The nanobody covered a stretch of β-strands and their adjoining loops on an HTH LytTR-type domain-containing protein from an unclassified Flavihumibacter, a surface where hydrophobic and charged side chains lay close together. Every structure here was computed, and each verdict on binding came from assessing those models, with nothing measured.

Target sequence: MVTEELLIRNGKKWVVVPQTQIKYIVSENKLCKVVTATHEYLLSTPLQVLEADLPGHVFIKVHRSCIVAWSSITAITDSAIFIDKLELPVSRKILMDIKNRYQKKYY

Starting nanobody: QVQLQESGGGLVQPGGSLRLSCAASGDISKFFDMGWYRQSPGKQRELVATIVGKDLRMHVYSVKGRFTISRENAKNAWYLQMNSLKPEDTGVYYCHAYSSDLEQSWGQGTQVTVSS

Co-folded model of the target and the binder:
């Protein structure tokens, strides 16, 4: 069985979070914050563990502290990506990698 | 529980500037994130800008180039510099943080009014 959910501790309970609801994940030290449209979940897991467990065709690491869902990127500039209204600065290398995904649809 | 206090709000003309300050009762160098939210009349509270960890800064695009988030660890404070203010920036601004203990803290809010 292929599991496409995360099981996350949220206060006193465990919550199932479908990967399709995840917009982006940020990290600091040994903690990650998983952001969906409706909730934020904190988990005590290094980002490297999540990066290894999340499918690369669905998620991309765009910063040493940030993974985003491909489907959540709504715009790209010369220095940043957008997740809805939120601007996230990224390196030129990352911008090139993102643009290459849209190669024949890039106008 | 970390306590947060905003200051620096007020009434300003369009095109003017304000600097909001958030003072924290704890050591902000250990916070997971820190940021600013605003609640405009008739709308829900929305993120304006945030700093995650040491150096990841994110702003909503409607304030890009006009607002800048910054912090001063030595003073346990972070700031929102607001330039080129517009009437649509009117609202109550709240500072927010997740401490290293995974707890949220909110300030009481400071009113910003941009009116001619």

Numbering ran sequentially along each chain, without an antibody scheme. Each round's swaps were made in the incumbent, the best binder so far, and judged against it.

Round 1 swapped E to D at position 103 and Q to F at position 104, two CDR3 residues with no stable hold on the target. The pair was expected to reduce affinity, so the starting design stayed. Neither replacement found a partner, and the contacts left the drop unexplained.

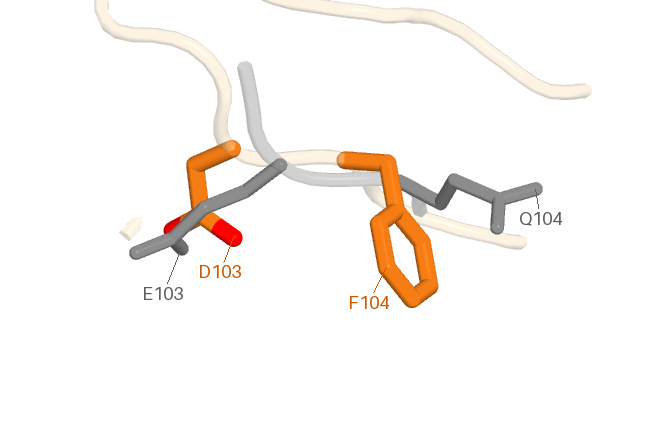
E to D at position 103 and Q to F at position 104, with old side chains gray, new ones orange and no target residue (blue in other close-ups) near enough to draw. Only one of the repeated predictions is pictured each time, with dashes for its possible hydrogen bonds; a bond that most other predictions lack is treated as absent in the text.

Round 2 combined D to I at position 33, L to F at position 56 and Q to F at position 104. In CDR1, D33 had formed a salt bridge with the target's K33; in CDR2, L56 had rested on target H63 and L88; Q104 had been free. Computed binding went up, and this became the incumbent. I33 lay against target V26 and K33, F56 met target H63 and C66, and F104 remained unengaged. Added nonpolar contact may have outweighed the salt bridge, though no single swap could be credited.

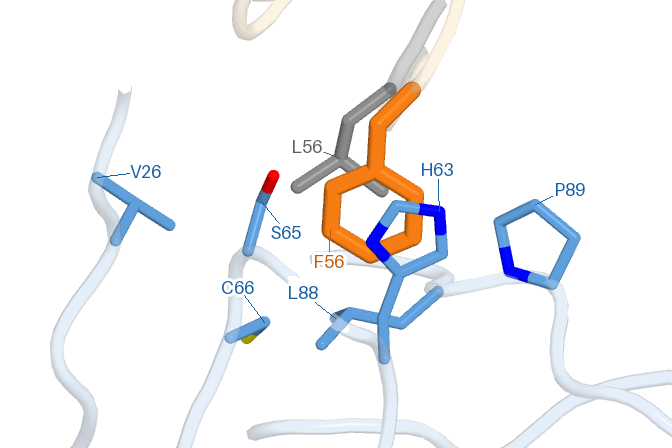
L to F at position 56, near target H63, C66 and L88.

Round 3 tried F to G at position 32, which had leaned on target E28 and L31, and V to K at position 52, which had covered target V26. The variant was predicted to bind much more weakly and was dropped. G32 held nothing and K52 only grazed target E28, so two useful nonpolar contacts had probably gone together.

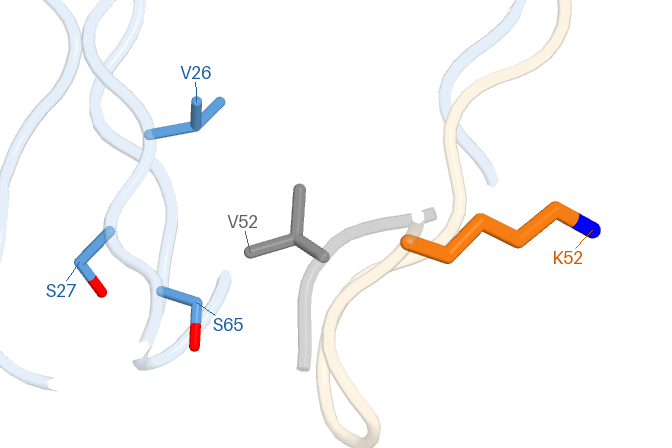
V to K at position 52, near target V26, S27 and S65.

In round 4 came I to N at position 33 and V to P at position 52. Both old residues had touched target V26, and I33 also target K33. This was expected to be a weaker binder, leaving the incumbent in place. P52 still reached target V26, while N33 left it and hydrogen-bonded to target E28 and K33. Those bonds, formed in competition with water, may have been poor payment for hydrophobic cover.

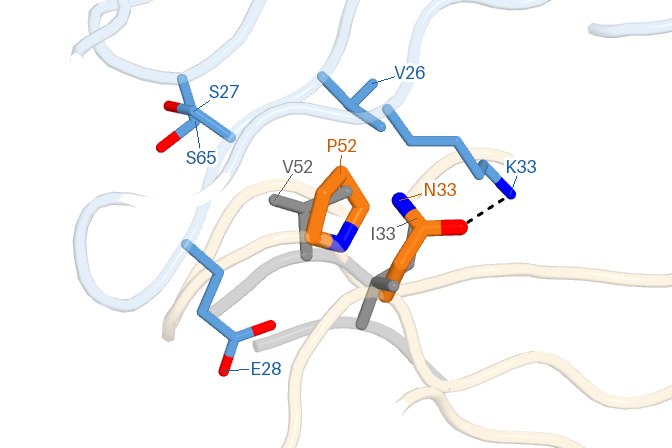
I to N at position 33 and V to P at position 52, beside target V26, E28 and K33.

Round 5 swapped F to R at position 32 and F to S at position 56, removing the rings that lay on target E28 and L31 and on target H63 and C66, respectively. Computed binding fell sharply, and both phenylalanines stayed. The complex could not be modelled reliably, perhaps because polar groups could not replace the two rings.

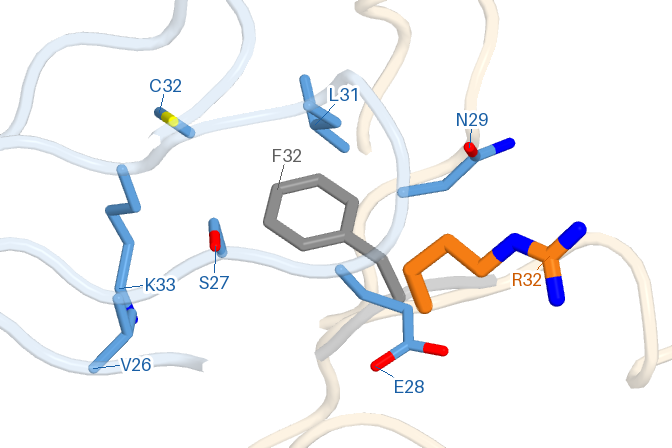
F to R at position 32, with target E28, N29 and L31 nearby.

Round 6 paired I to R at position 33 with Y to P at position 98. I33 had covered target V26 and K33, while Y98 had lain on target K33 and L42 and hydrogen-bonded to target E40. The swaps were expected to reduce affinity greatly and were discarded. No trustworthy binding mode emerged. Arginine might have repelled the target's lysine, and proline might have distorted CDR3.

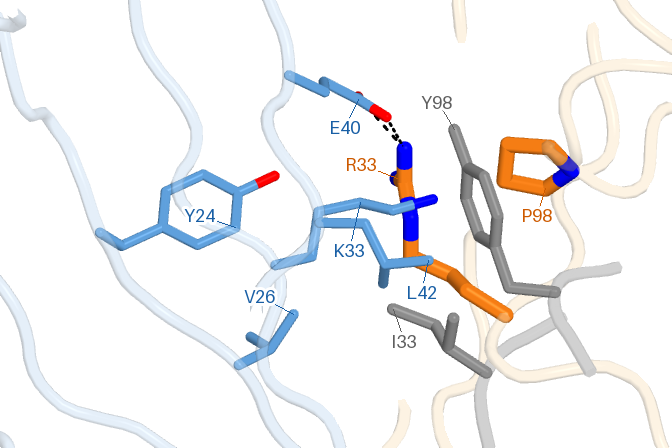
I to R at position 33 and Y to P at position 98, near target V26, K33, E40 and L42.

Round 7 made G to I at position 53 and S to T at position 99, where the originals had just brushed target E28 and L31, respectively. A far weaker binder was predicted, and the incumbent held. I53 pressed on target E28, H63 and S65, T99 touched nothing consistently, and the binder's L102 left target L31. Bulk in place of glycine may have crowded that polar corner.

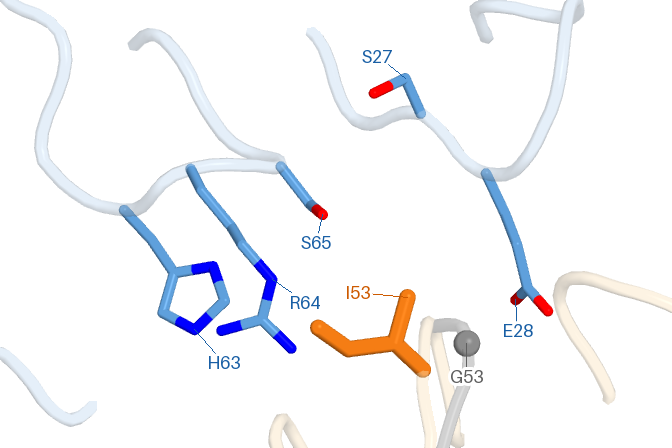
G to I at position 53, among target E28, H63 and S65.

Round 8 brought I to W at position 33, the residue over target V26 and K33, and R to T at position 57, which had skimmed target E87 and P89. The design was predicted to bind more tightly and took over as incumbent. W33 spread across target V26, S27, E28, L31, C32, K33 and L42, with a backbone hydrogen bond to that E28. The same glutamate gained a backbone hydrogen bond with binder G53 and a salt bridge with binder R71. T57 stayed peripheral, making the broad indole the likelier cause, though it was not tested alone.

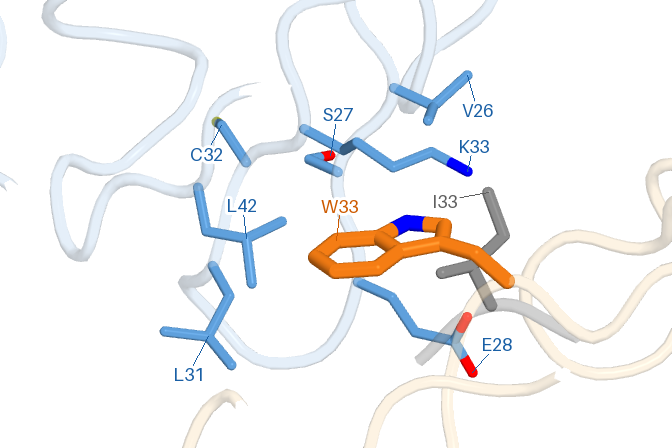
I to W at position 33, against target V26, E28, L31, K33 and L42.

Round 9 swapped W to S at position 33, L to G at position 102 and F to Q at position 104. W33 had spanned the patch around target V26, L102 had rested on target L31 and L42, and F104 had lacked a regular partner. Computed binding went down steeply, so none was kept. S33 and Q104 made no lasting contact, and G102 hardly any. Binder F32 moved onto target V26, S27 and K33, apparently without making up for the lost bulk.

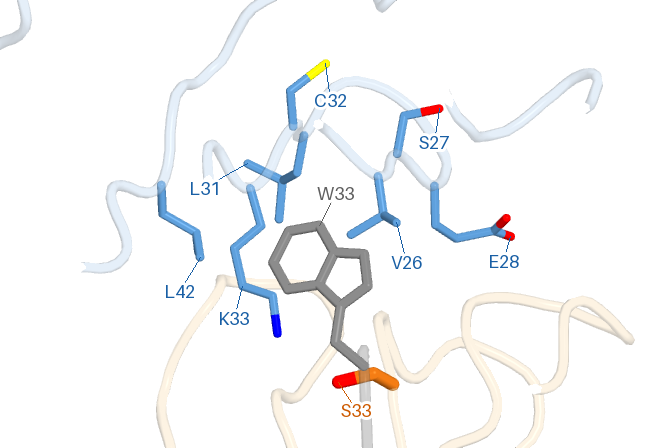
W to S at position 33, over target V26, L31, K33 and L42.

Round 10 took W to I at position 33, F to L at position 56 and L to E at position 102. W33 and L102 had shared target L31 and L42, and F56 had touched target H63, C66 and P89. Much weaker binding was predicted, and the incumbent survived. I33 reached only target V26 and K33, L56 only target H63, and E102 nothing. Target E28 also lost its bonds to binder G53 and R71. Smaller or charged side chains plausibly left hydrophobic surface bare.

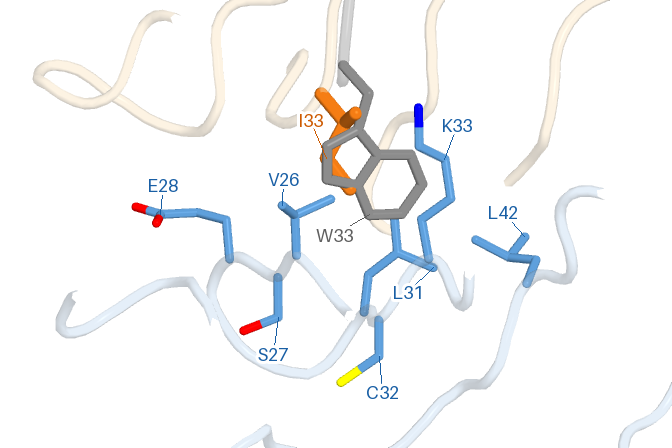
W to I at position 33, facing target V26, L31, K33 and L42.

Round 11 combined F to M at position 32, T to D at position 57 and M to F at position 58. F32 had lain along target E28, N29 and L31, T57 at the fringe of target P89, and M58 on target L86 and L88. The set was expected to reduce affinity substantially and was set aside. M32 kept the same neighbours, D57 formed a salt bridge with target R64, and F58 shifted to target H63, C66, L88 and P89. Binder F56 lost target H63 and C66, suggesting that the new ring displaced it.

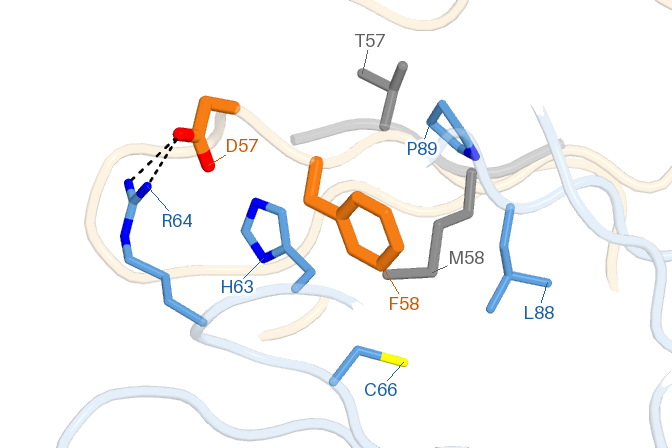
M to F at position 58 and T to D at position 57 near target H63, R64, C66 and L88, with the old binder laid onto the new pose.

Round 12 tried F to V at position 31, Y to S at position 98 and L to Y at position 102. F31 had grazed target E28, Y98 had engaged target K33, E40 and L42, and L102 had covered target L31 and L42. Computed binding declined, and the incumbent remained. V31 lost touch, S98 retained only target L42, and Y102 lay on target L42 and S44. Binder W33 also lost its backbone bond to target E28, so the rearranged CDR3 may have unsettled CDR1.

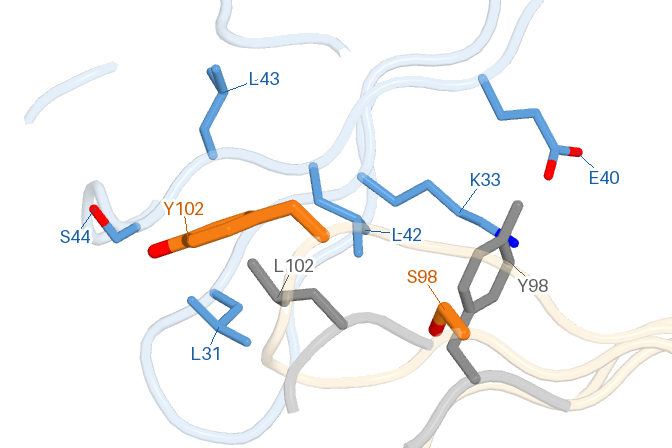
L to Y at position 102 and Y to S at position 98, around target L31, L42 and S44.

Round 13 swapped F to Y at position 32, beside target E28, N29 and L31, and M to E at position 58, on target L86 and L88. This was expected to be a much weaker binder and went no further. Its placement was too uncertain to read contacts, but burying a carboxylate against leucines seemed the likelier problem.

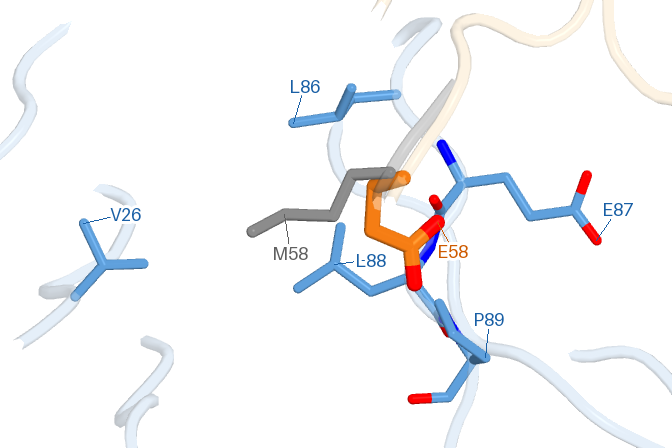
M to E at position 58 near target L86 and L88, with the variant laid onto the earlier design's pose.

Round 14 introduced V to R at position 52 and H to V at position 59. V52 had sat on target V26, and H59 had paired backbone to backbone with target E87. Predicted affinity dropped heavily, and neither swap was retained. No dependable pose was found. Valine could in principle keep a backbone bond, so suspicion fell on the long cation at 52, echoing the earlier lysine.

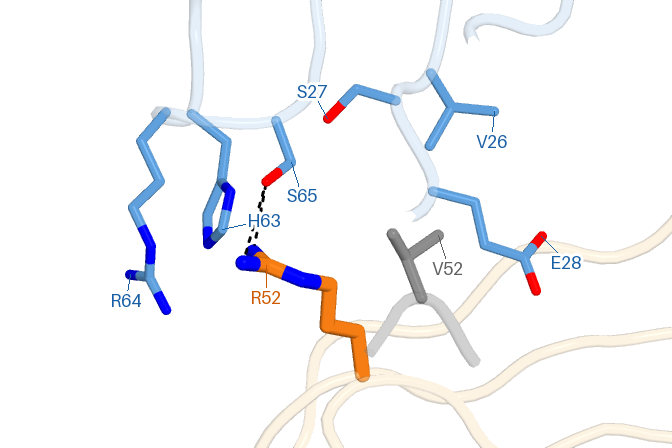
V to R at position 52, near target V26, H63 and R64.

Round 15 made S to P at position 100, which had lightly touched target L31, and E to D at position 103, which had no regular partner. The pair was expected to enhance affinity and became the incumbent. Neither new residue held the target. Binder Y37 and H96 replaced Y98 in hydrogen-bonding to target E40, and binder V60 gained target L86, while Y98 left target K33 and L102 left target L31. Proline may have stiffened CDR3 favorably, but the contacts gave no clear explanation.

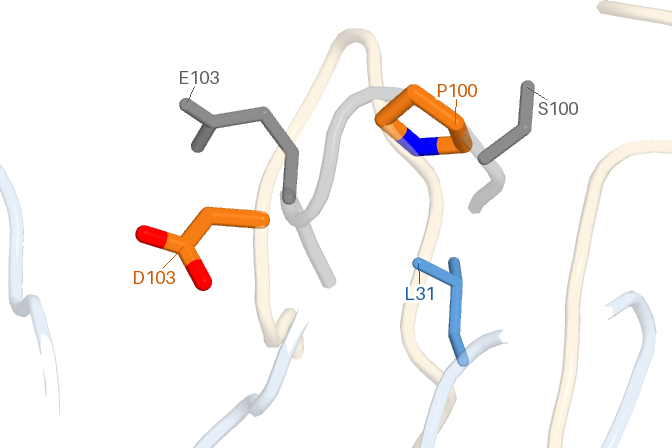
S to P at position 100 and E to D at position 103, with target L31.

Round 16 combined F to L at position 32, D to G at position 55 and F to I at position 56. F32 had met target E28, N29 and L31, D55 had brushed target R64, and F56 had covered target H63, C66 and P89. The variant was predicted to bind more weakly and was passed over. L32 kept its neighbours, G55 had none, and I56 retained only target H63. As with leucine earlier, an aliphatic residue at 56 seemed to cover too little.

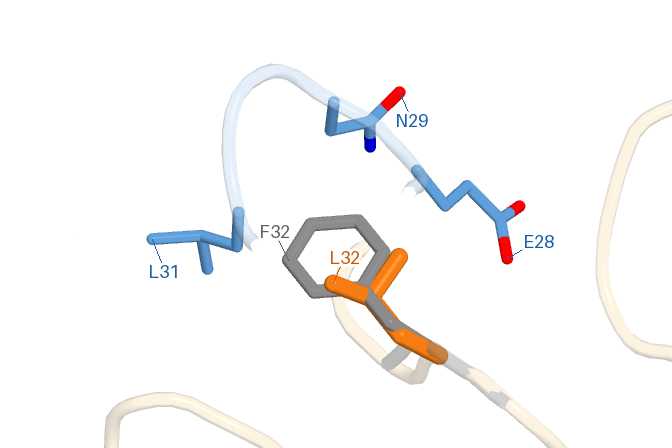
F to L at position 32, beside target E28, N29 and L31.

Round 17 swapped F to Y at position 32, again along target E28, N29 and L31, and I to V at position 51, at the margin of target E28. Computed binding was essentially unchanged, so the incumbent stood. Y32 kept those contacts and added a hydrogen bond to target N29, V51 touched nothing, and binder R71 lost its salt bridge. Tyrosine thus appeared tolerable, pointing further to the glutamate at 58 as the trouble in round 13.

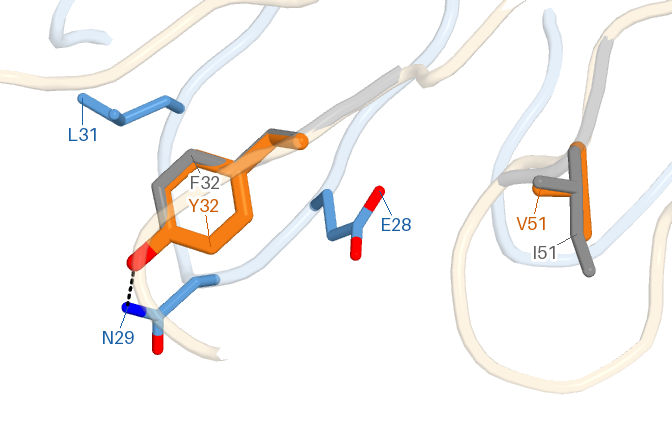
F to Y at position 32 and I to V at position 51, near target E28, N29 and L31.

The best design was the one from round 15, carrying W33, F56, T57, P100, D103 and F104. It had a confidently modelled interface and was predicted to bind far more tightly than the start.

Final nanobody: QVQLQESGGGLVQPGGSLRLSCAASGDISKFFWMGWYRQSPGKQRELVATIVGKDFTMHVYSVKGRFTISRENAKNAWYLQMNSLKPEDTGVYYCHAYSPDLDFSWGQGTQVTVSS

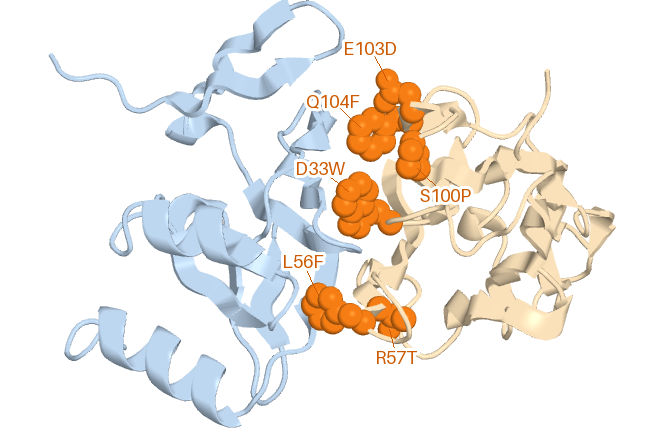
The final complex, with the target pale blue, the binder pale orange and side chains differing from the start as orange spheres.

The predictions favored a broad tryptophan at binder position 33 over target V26, L31, K33 and L42, flanked by phenylalanine or tyrosine at 32, valine at 52 and glycine at 53. On the neighbouring patch they favored phenylalanine at 56 against target H63, C66 and P89, and flexible methionine at 58 on target L86 and L88. In the final model, binder Y98 and F104 also lay on target L42. Polar contacts framed this core: binder H59 and Y61 paired with the backbone of target E87 and K85, binder Y37 and H96 hydrogen-bonded to target E40, and binder R71, E46 and K64 formed salt bridges with target E28, K85 and E87. Although swaps were always tested in combination, the predictions argued against charge at 32, 33, 52, 58 or 102, against shrinking the aromatics at 32, 33, 56 or 98, and against added bulk at 53 or 58.